Target, a Hyphomicrobiales thioesterase: MAETGRIDISEVQVAYRDIDMHGFLHSHAYLAYAEAALLQFWRHRPRVEDEPLFVVRKVECGYHRGLKLDEIARLTVRIDKIGGRSVGFNVLIEVEKELAADVEMTWMAADPESREPAPLPEEIRDWLYQFLP

Starting binder, a 75-residue minibinder: HRFRETVERQRDGVVVQLRDEDSDLRVVIRLRIEGRGVRAVWDLDDVPPNSPLFRLAMAVFAEYADELLAVARRQ

In silico complex, binder last:
Amino acid sequence: MAETGRIDISEVQVAYRDIDMHGFLHSHAYLAYAEAALLQFWRHRPRVEDEPLFVVRKVECGYHRGLKLDEIARLTVRIDKIGGRSVGFNVLIEVEKELAADVEMTWMAADPESREPAPLPEEIRDWLYQFLP
Amino acid sequence: HRFRETVERQRDGVVVQLRDEDSDLRVVIRLRIEGRGVRAVWDLDDVPPNSPLFRLAMAVFAEYADELLAVARRQ
């Protein structure tokens, strides 16, 4: 029986290099934090032969509060949906259970040589399925 | 790489188009004030993560997002 609802969580302490002149996290750092969490999640995928290239088709971001130096951001990676050729990721960025930012990113699988859309490998789809809500 | 930026300013937002003139790939970033925050949607032409165009898009996005967020917070 397939299981769902697994959650990938990571934490990042806000670093001085990421703080703007007003004492808040630069907007690019929110997206960079989300991307890092997503790539770390992705490293755990099953290995497959002839894996397709993944490209970014869409990013949607909402920013709700700033983060300050030394706050710890909790990043939660979830799967919004899994298509035949695409996967929708959601990364929530929270501080002490308060939502600071939300990032949605849609990846498309493509053939590395032709760049045409390619099917999502079954093993990767099965693995991703565990993280659906 | 040669990049072209086109900016359309709106009452509560900004639309930015970035084009890599060598590859013809493009990114469109739509930013809008939403309450006291900012929402952004990017539409991309098969842009690999961490590519030069993606990195430029992140930088351009950050500048406009910070600008709009400052406006949103003064309301």

The site combines a target strand running through Val55 to Tyr63 with a helical stretch from Ser27 to Glu35. The binder pairs its fourth strand with the former and lays its helix against the latter. All structures and binding effects here are computed, and none is measured. Swapped residues belong to the binder, and the parent sequence is the best design so far.

Q: Arg39 forms salt bridges with target Glu60 and Asp102, and Asp46 with Arg57. Leu44 lies along target Val56 to Lys58, and Phe61 meets Ser27 and Tyr63. A colleague expects Arg39 to Gln, Leu44 to Tyr, Asp46 to Pro and Phe61 to Trp together to weaken binding. Do the predictions agree?

A: Yes, emphatically. No reliable pose emerges, though removing charges that complement the target is a plausible cause.

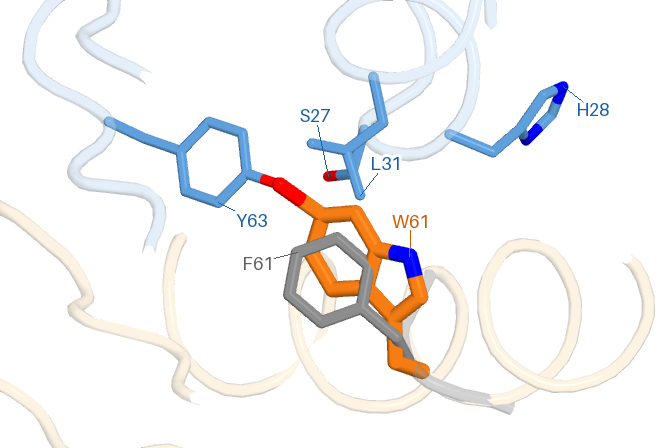
Phe61 to Trp near target Ser27 and Tyr63, with old side chain gray, new orange and target residues blue. Throughout, dashed lines are the polar contacts of just the one model drawn; the text follows the consensus of the predictions, so the two can differ.

Q: Val47 hydrogen-bonds through its backbone to target Val56, Asp66 bonds to Ser27, and Arg73 grazes Gly66. Do Arg39 to Tyr, Val47 to Tyr, Asp66 to Gly and Arg73 to Lys weaken predicted binding?

A: Yes. Placement is uncertain, but tyrosine cannot supply Arg39's charge, nor glycine Asp66's side-chain bond.

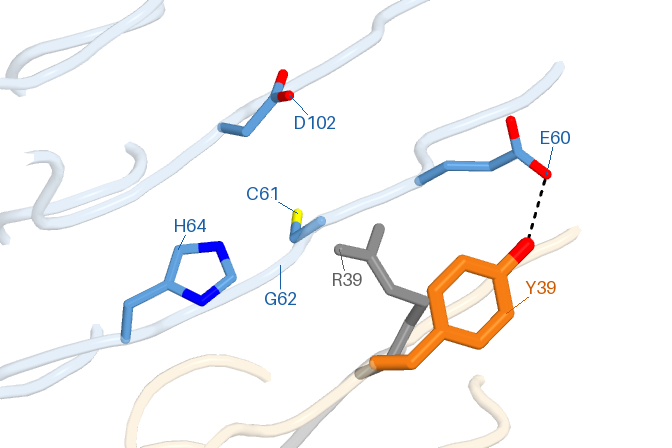
Arg39 to Tyr near target Glu60 and Asp102.

Q: Phe54 rests on target Val56, as Leu44 does. Is a candidate with Leu44 to Ile, Val47 to Met, Phe54 to Leu and Asp66 to Glu an improvement?

A: No, it is a large predicted step backward, without a dependable pose. Even conservative swaps alter shape and reach, which may matter here.

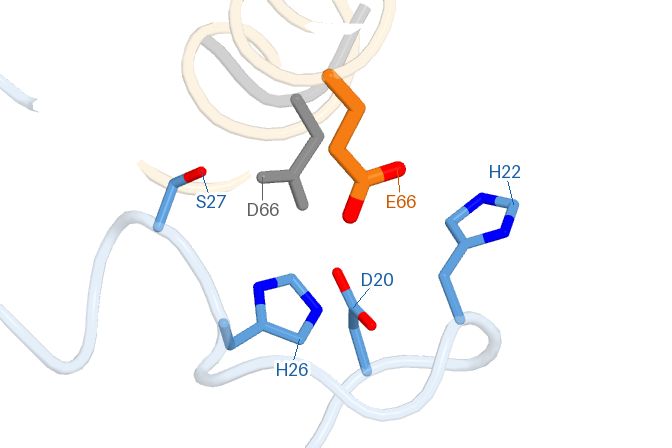
Asp66 to Glu near target Asp20 and Ser27.

Q: Val38 and Ala40 pair backbones with target Tyr63 and Cys61, while Pro49 touches Val56. Tighter or looser after Val38 to Ile, Ala40 to Ser, Leu44 to Lys and Pro49 to Ala?

A: Looser, as modelled, with no settled placement. Lysine might be repelled by target Arg57 and Lys58.

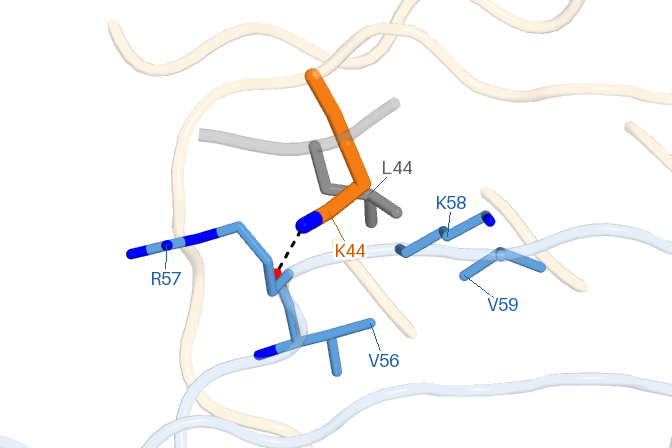
Leu44 to Lys near target Arg57 and Lys58.

Q: Trp42 contacts target Leu31 and Val59, and Met58 contacts Leu31 and Ala32. How do Val38 to Ile, Trp42 to Tyr, Leu44 to Pro and Met58 to Arg together rank against the parent sequence?

A: Far below it in predicted binding. The pose is unresolved, but proline lacks the backbone NH used in strand pairing, making it a suspect.

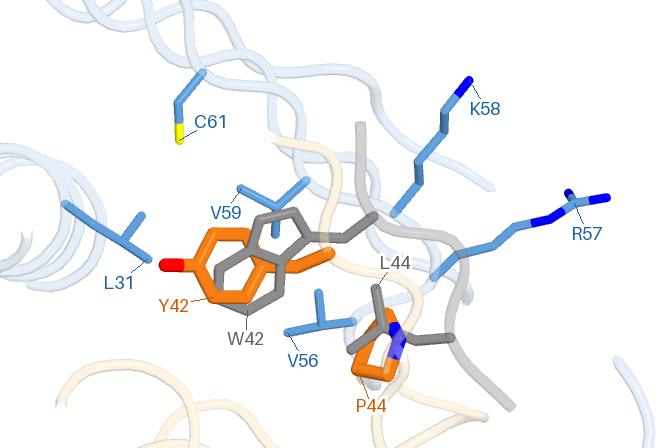
Trp42 to Tyr and Leu44 to Pro near target Leu31, Arg57 and Val59.

Q: Arg55 brushes target Glu35, and Ala65 brushes Ser27. Do Leu44 to Met, Val47 to Phe, Arg55 to Phe and Ala65 to Ser bring a gain in affinity?

A: No, predicted affinity falls sharply. There are no trustworthy contacts to explain why.

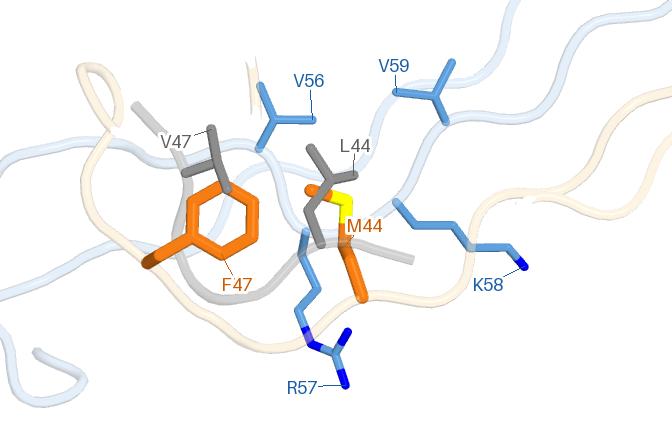
Leu44 to Met and Val47 to Phe near target Val56 to Val59.

Q: Val41 leans on target Glu60, beside the pairing strand's Arg39. Is my colleague right to expect poorer binding from Val38 to Asp, Arg39 to His, Ala40 to Glu and Val41 to Thr?

A: Yes, far poorer is predicted, and docking is uncertain. Added acids may repel target Glu60 and Asp102.

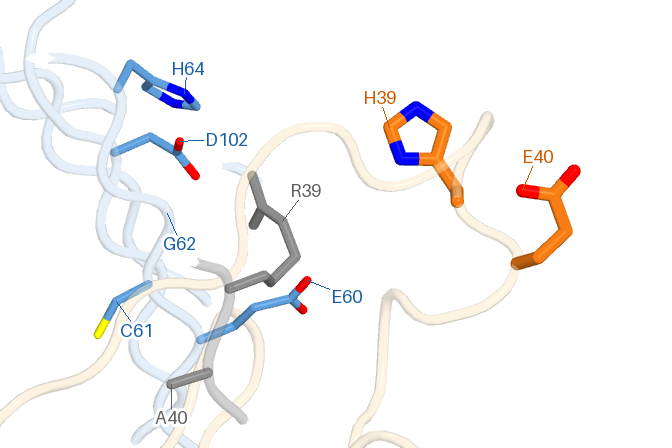
Arg39 to His and Ala40 to Glu near target Glu60 and Asp102, overlaid on the parent's pose.

Q: Val38 and Leu44 bond to the target backbone at Tyr63 and Arg57. Do Val38 to Ile and Leu44 to His weaken predicted binding?

A: Yes, greatly, leaving no convincing pose. Backbone pairing alone seems insufficient, so side-chain shape probably matters too.

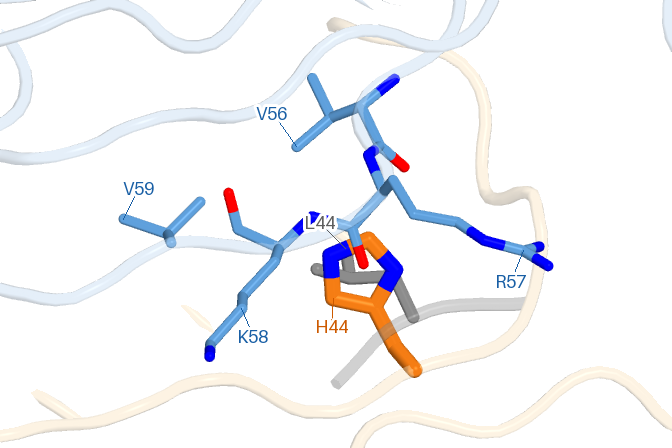
Leu44 to His near target Val56 to Val59.

Q: On the helix, Phe54 touches target Val56, and Phe61 touches Ser27 and Tyr63. Do Phe54 to Trp and Phe61 to Asn improve on the parent sequence?

A: Yes, a large improvement is predicted, and this candidate becomes the parent. Trp54 spans target Val56, Val59 and Met105 and hydrogen-bonds to Glu35, while Asn61 bonds to Tyr63. Binder Val38 and Ala65 also gain contact with Tyr63. Tryptophan's broad ring and NH seem suited to a greasy patch with an acidic rim, though the swaps share the credit.

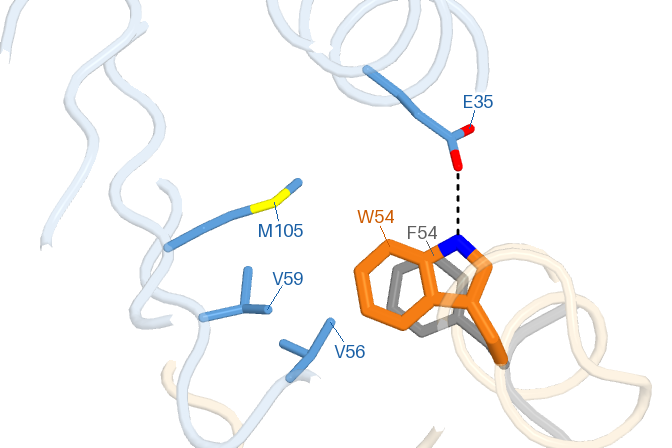
Phe54 to Trp near target Glu35, Val56, Val59 and Met105.

Q: Arg39 still bridges target Glu60 and Asp102, and Asp66 bonds to Ser27's backbone and side chain. Tighter or looser after Arg39 to His and Asp66 to Leu?

A: Much looser, by prediction. His39 hydrogen-bonds to target Glu60 without the salt bridges, Leu66 loses the Ser27 bonds, and Leu44's backbone bond disappears. Weakened polar anchors probably explain it.

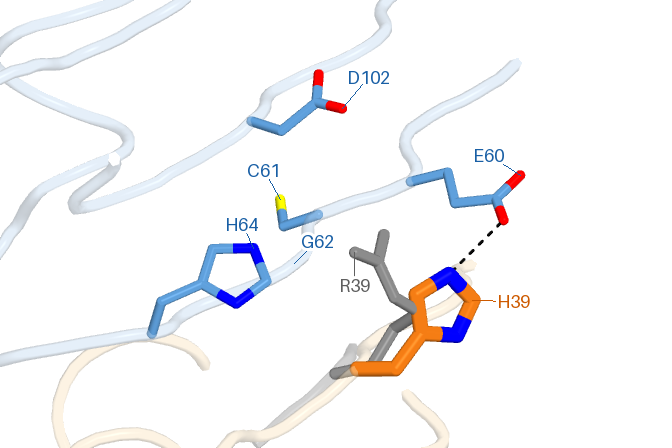
Arg39 to His near target Glu60 and Asp102.

Q: Leu44 pairs with target Arg57, and Pro49 sits against Val56. Where do Leu44 to Tyr and Pro49 to Thr rank?

A: Far below the parent in predicted binding. Both still touch target Val56, but Tyr44 trades Lys58 for Val59 and loses the backbone bond. The ring may disturb strand pairing.

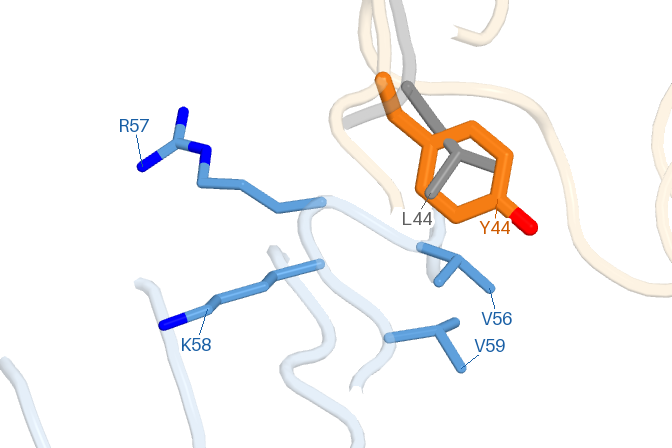
Leu44 to Tyr near target Val56 to Val59.

Q: Asp46 pairs its charge with target Arg57, and Asp66 holds Ser27. Do Asp46 to Ala and Asp66 to Tyr raise affinity?

A: No, computed affinity drops steeply. Ala46 keeps target Val55 but loses the salt bridge, and Tyr66 only skims Ser27. Neither can stand in for a carboxylate, the likely problem.

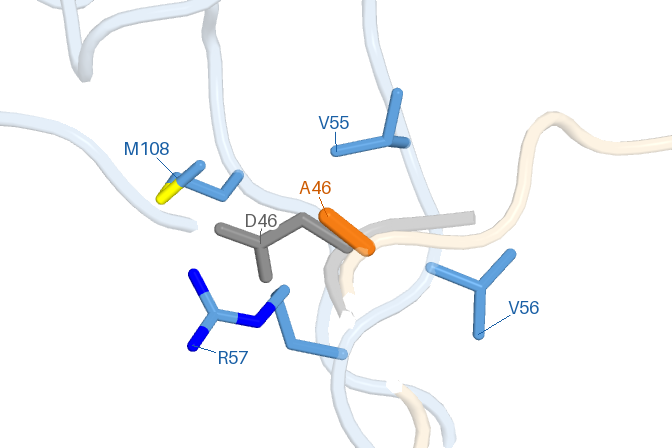
Asp46 to Ala near target Val55 and Arg57.

Q: Gly37 grazes target Tyr63, Leu69 rests on it, Met58 touches Leu31, and Asp66 grips Ser27. Would Gly37 to Glu, Met58 to Phe, Asp66 to Asn and Leu69 to Gln bind more poorly, as my colleague suspects?

A: Yes, much more poorly in the prediction. Yet Glu37 bonds to target His64, Phe58 reaches Leu31 and Glu35, and Asn66 and Gln69 bond to Ser27. These contacts do not explain the loss.

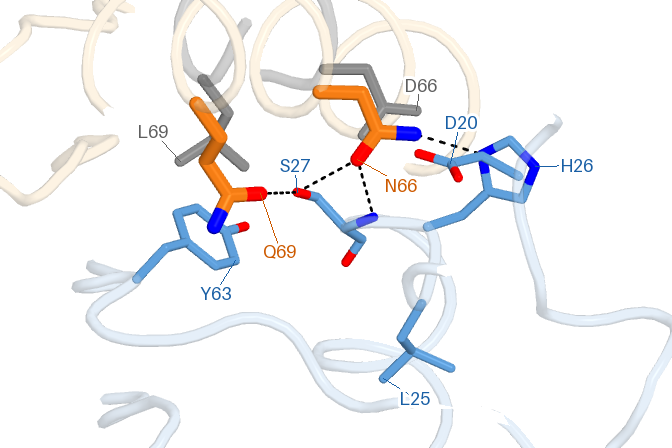
Asp66 to Asn and Leu69 to Gln near target Ser27 and Tyr63.

Q: Ala40 and Leu44 pair with the target strand, Trp54 covers the Val56 patch, and Arg73 skims the Gly66 loop. Do Ala40 to Val, Leu44 to Gln, Trp54 to Tyr and Arg73 to Tyr weaken predicted binding?

A: Yes. Val40 adds contact with target Cys61 and Tyr63, Gln44 bonds to nearby backbone, and Tyr73 meets Gly66. However, Tyr54 retains only Val56, and Trp42 leaves target Leu31, so thinner hydrophobic cover may outweigh the gains.

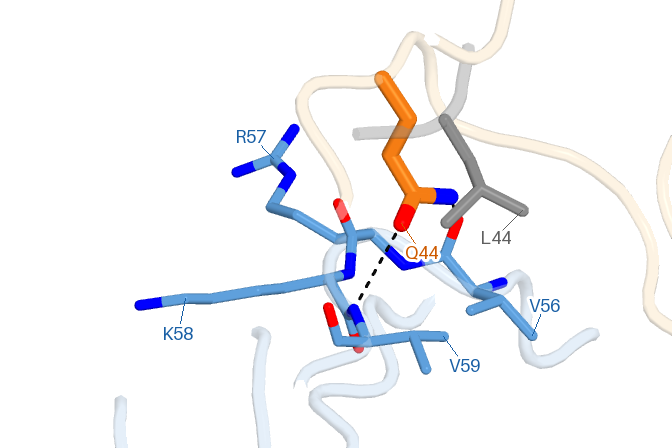
Leu44 to Gln near target Val56 to Val59.

Q: His1 has no lasting contact, Ala40 pairs with target Cys61, Pro48 grazes Val55, and Met58 touches Leu31. Are His1 to Gly, Ala40 to Thr, Pro48 to Leu and Met58 to Arg an improvement?

A: Yes, predicted binding improves, making this the parent sequence. Thr40 nestles against target Cys61 and Tyr63, Leu48 covers Leu53 and Val55, and Arg58 forms a salt bridge with Glu35. Gly1 stays uninvolved. Fuller packing and charge pairing probably help, though Arg58 also featured in an earlier losing candidate.

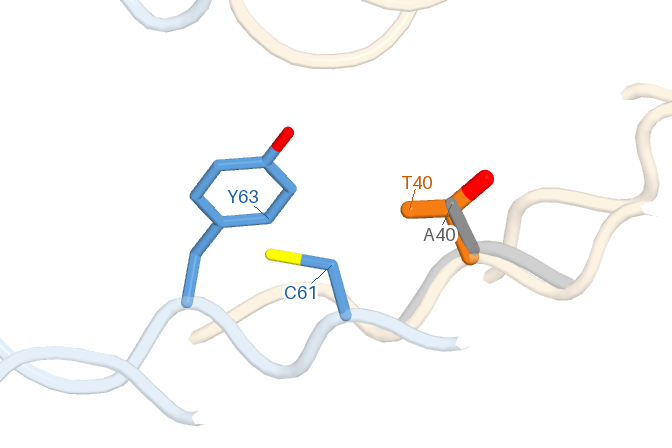
Ala40 to Thr near target Cys61 and Tyr63.

Q: Arg39 holds the target's acidic pair, Thr40 meets Tyr63, Leu48 covers Leu53, and Asp66 holds Ser27. Tighter or looser after Arg39 to Asp, Thr40 to Ser, Leu48 to Asn and Asp66 to Glu?

A: Far looser, as computed. Asp39 forfeits the salt bridges, Ser40 and Asn48 lose packing, and Leu44's backbone bond goes. The longer Glu66 approaches target Asp20, suggesting repulsion as well.

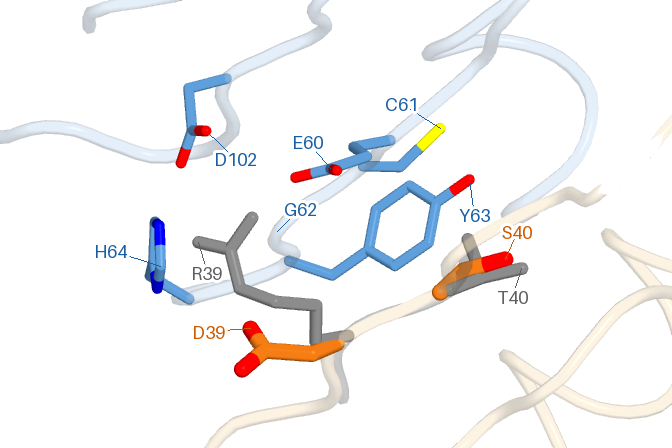
Thr40 to Ser and Arg39 to Asp near target Glu60, Tyr63 and Asp102.

Q: Arg58 pairs with target Glu35, and Asn61 bonds to Tyr63. How do Arg58 to Leu and Asn61 to Met rank?

A: Far below the parent in predicted binding. Both touch target Leu31, and Met61 still meets Tyr63, but the polar links vanish. Nonpolar contact apparently cannot replace them.

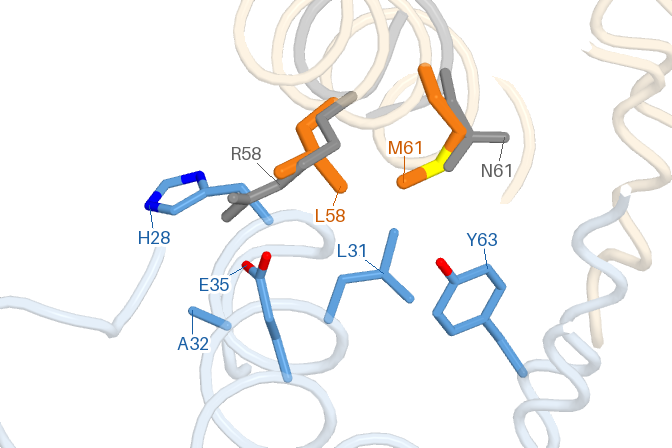
Arg58 to Leu and Asn61 to Met near target Leu31, Glu35 and Tyr63.

Q: Leu44 spans target Val56 to Lys58, and Asp46 bridges to Arg57. Do Leu44 to Ala and Asp46 to Asn increase affinity?

A: No, they reduce predicted affinity. Ala44 keeps its backbone bond but touches only target Arg57, and Asn46 offers that arginine a neutral hydrogen bond. Both are probably weaker versions of the original contacts.

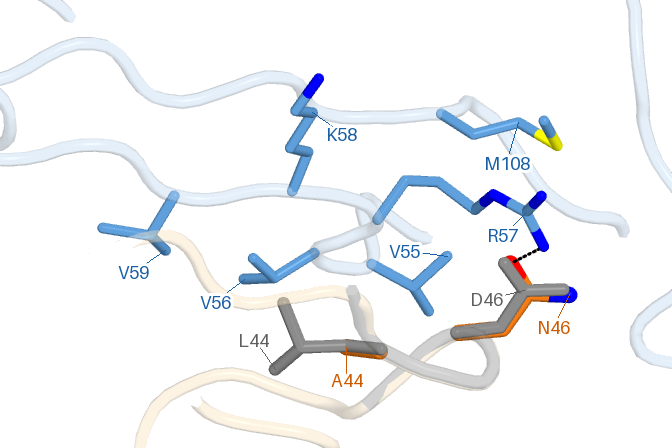
Asp46 to Asn and Leu44 to Ala near target Val56 to Lys58.

Q: Thr40 touches target Cys61 and Tyr63, and Asp46 holds Arg57, while binder Ala59 and Glu63 have no steady partners. Is my colleague right that Thr40 to Ala, Asp46 to Gly, Ala59 to Arg and Glu63 to Arg bind more poorly?

A: Yes, according to the prediction. Ala40 loses packing, Gly46 keeps only a backbone bond to target Arg57, and Val47 unpairs from target Val56. The new arginines find no partners, so the losses along the strand and loop seem likelier causes.

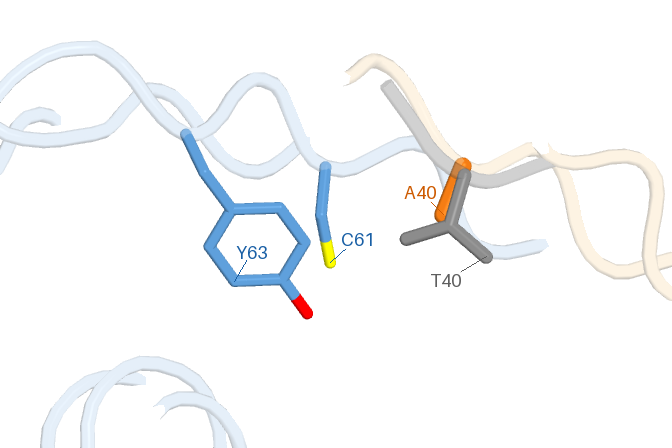
Thr40 to Ala near target Cys61 and Tyr63.

The best design carries His1 to Gly, Ala40 to Thr, Pro48 to Leu, Phe54 to Trp, Met58 to Arg and Phe61 to Asn. Its modelled interface is confident, and its predicted binding far exceeds that of the starting binder.

Final sequence: GRFRETVERQRDGVVVQLRDEDSDLRVVIRLRIEGRGVRTVWDLDDVLPNSPLWRLARAVNAEYADELLAVARRQ

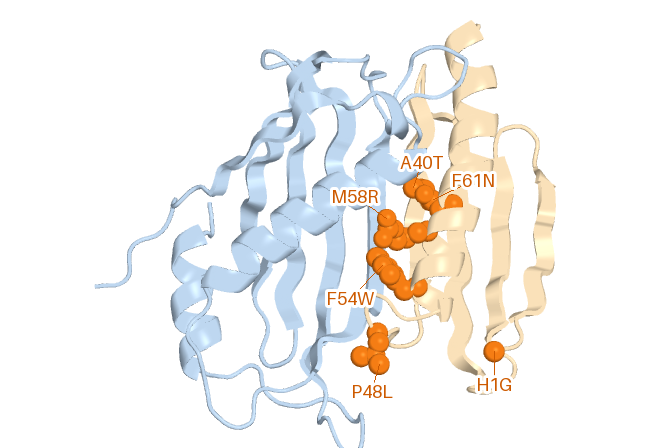
The final complex, target pale blue and binder pale orange, with changed side chains as orange spheres.

The predictions favor a binder strand paired with the target's backbone from Val56 to Tyr63, with threonine at binder position 40, tryptophan at 42 and leucine at 44. They favor leucine at 48 over target Leu53 and Val55, and tryptophan at 54 over Val56, Val59 and Met105.

Around this core, they favor matched polar partners: Arg39 for target Glu60 and Asp102, Asp46 for target Arg57, Arg58 for target Glu35, Asn61 for target Tyr63, and the short Asp66 for target Ser27. Because swaps come in groups, each preference is an inference. The predictions argue against proline in the pairing strand, acids beside target Glu60, and replacing Arg39, Leu44, Asp46 or Asp66, since every candidate that changes one of these fares worse.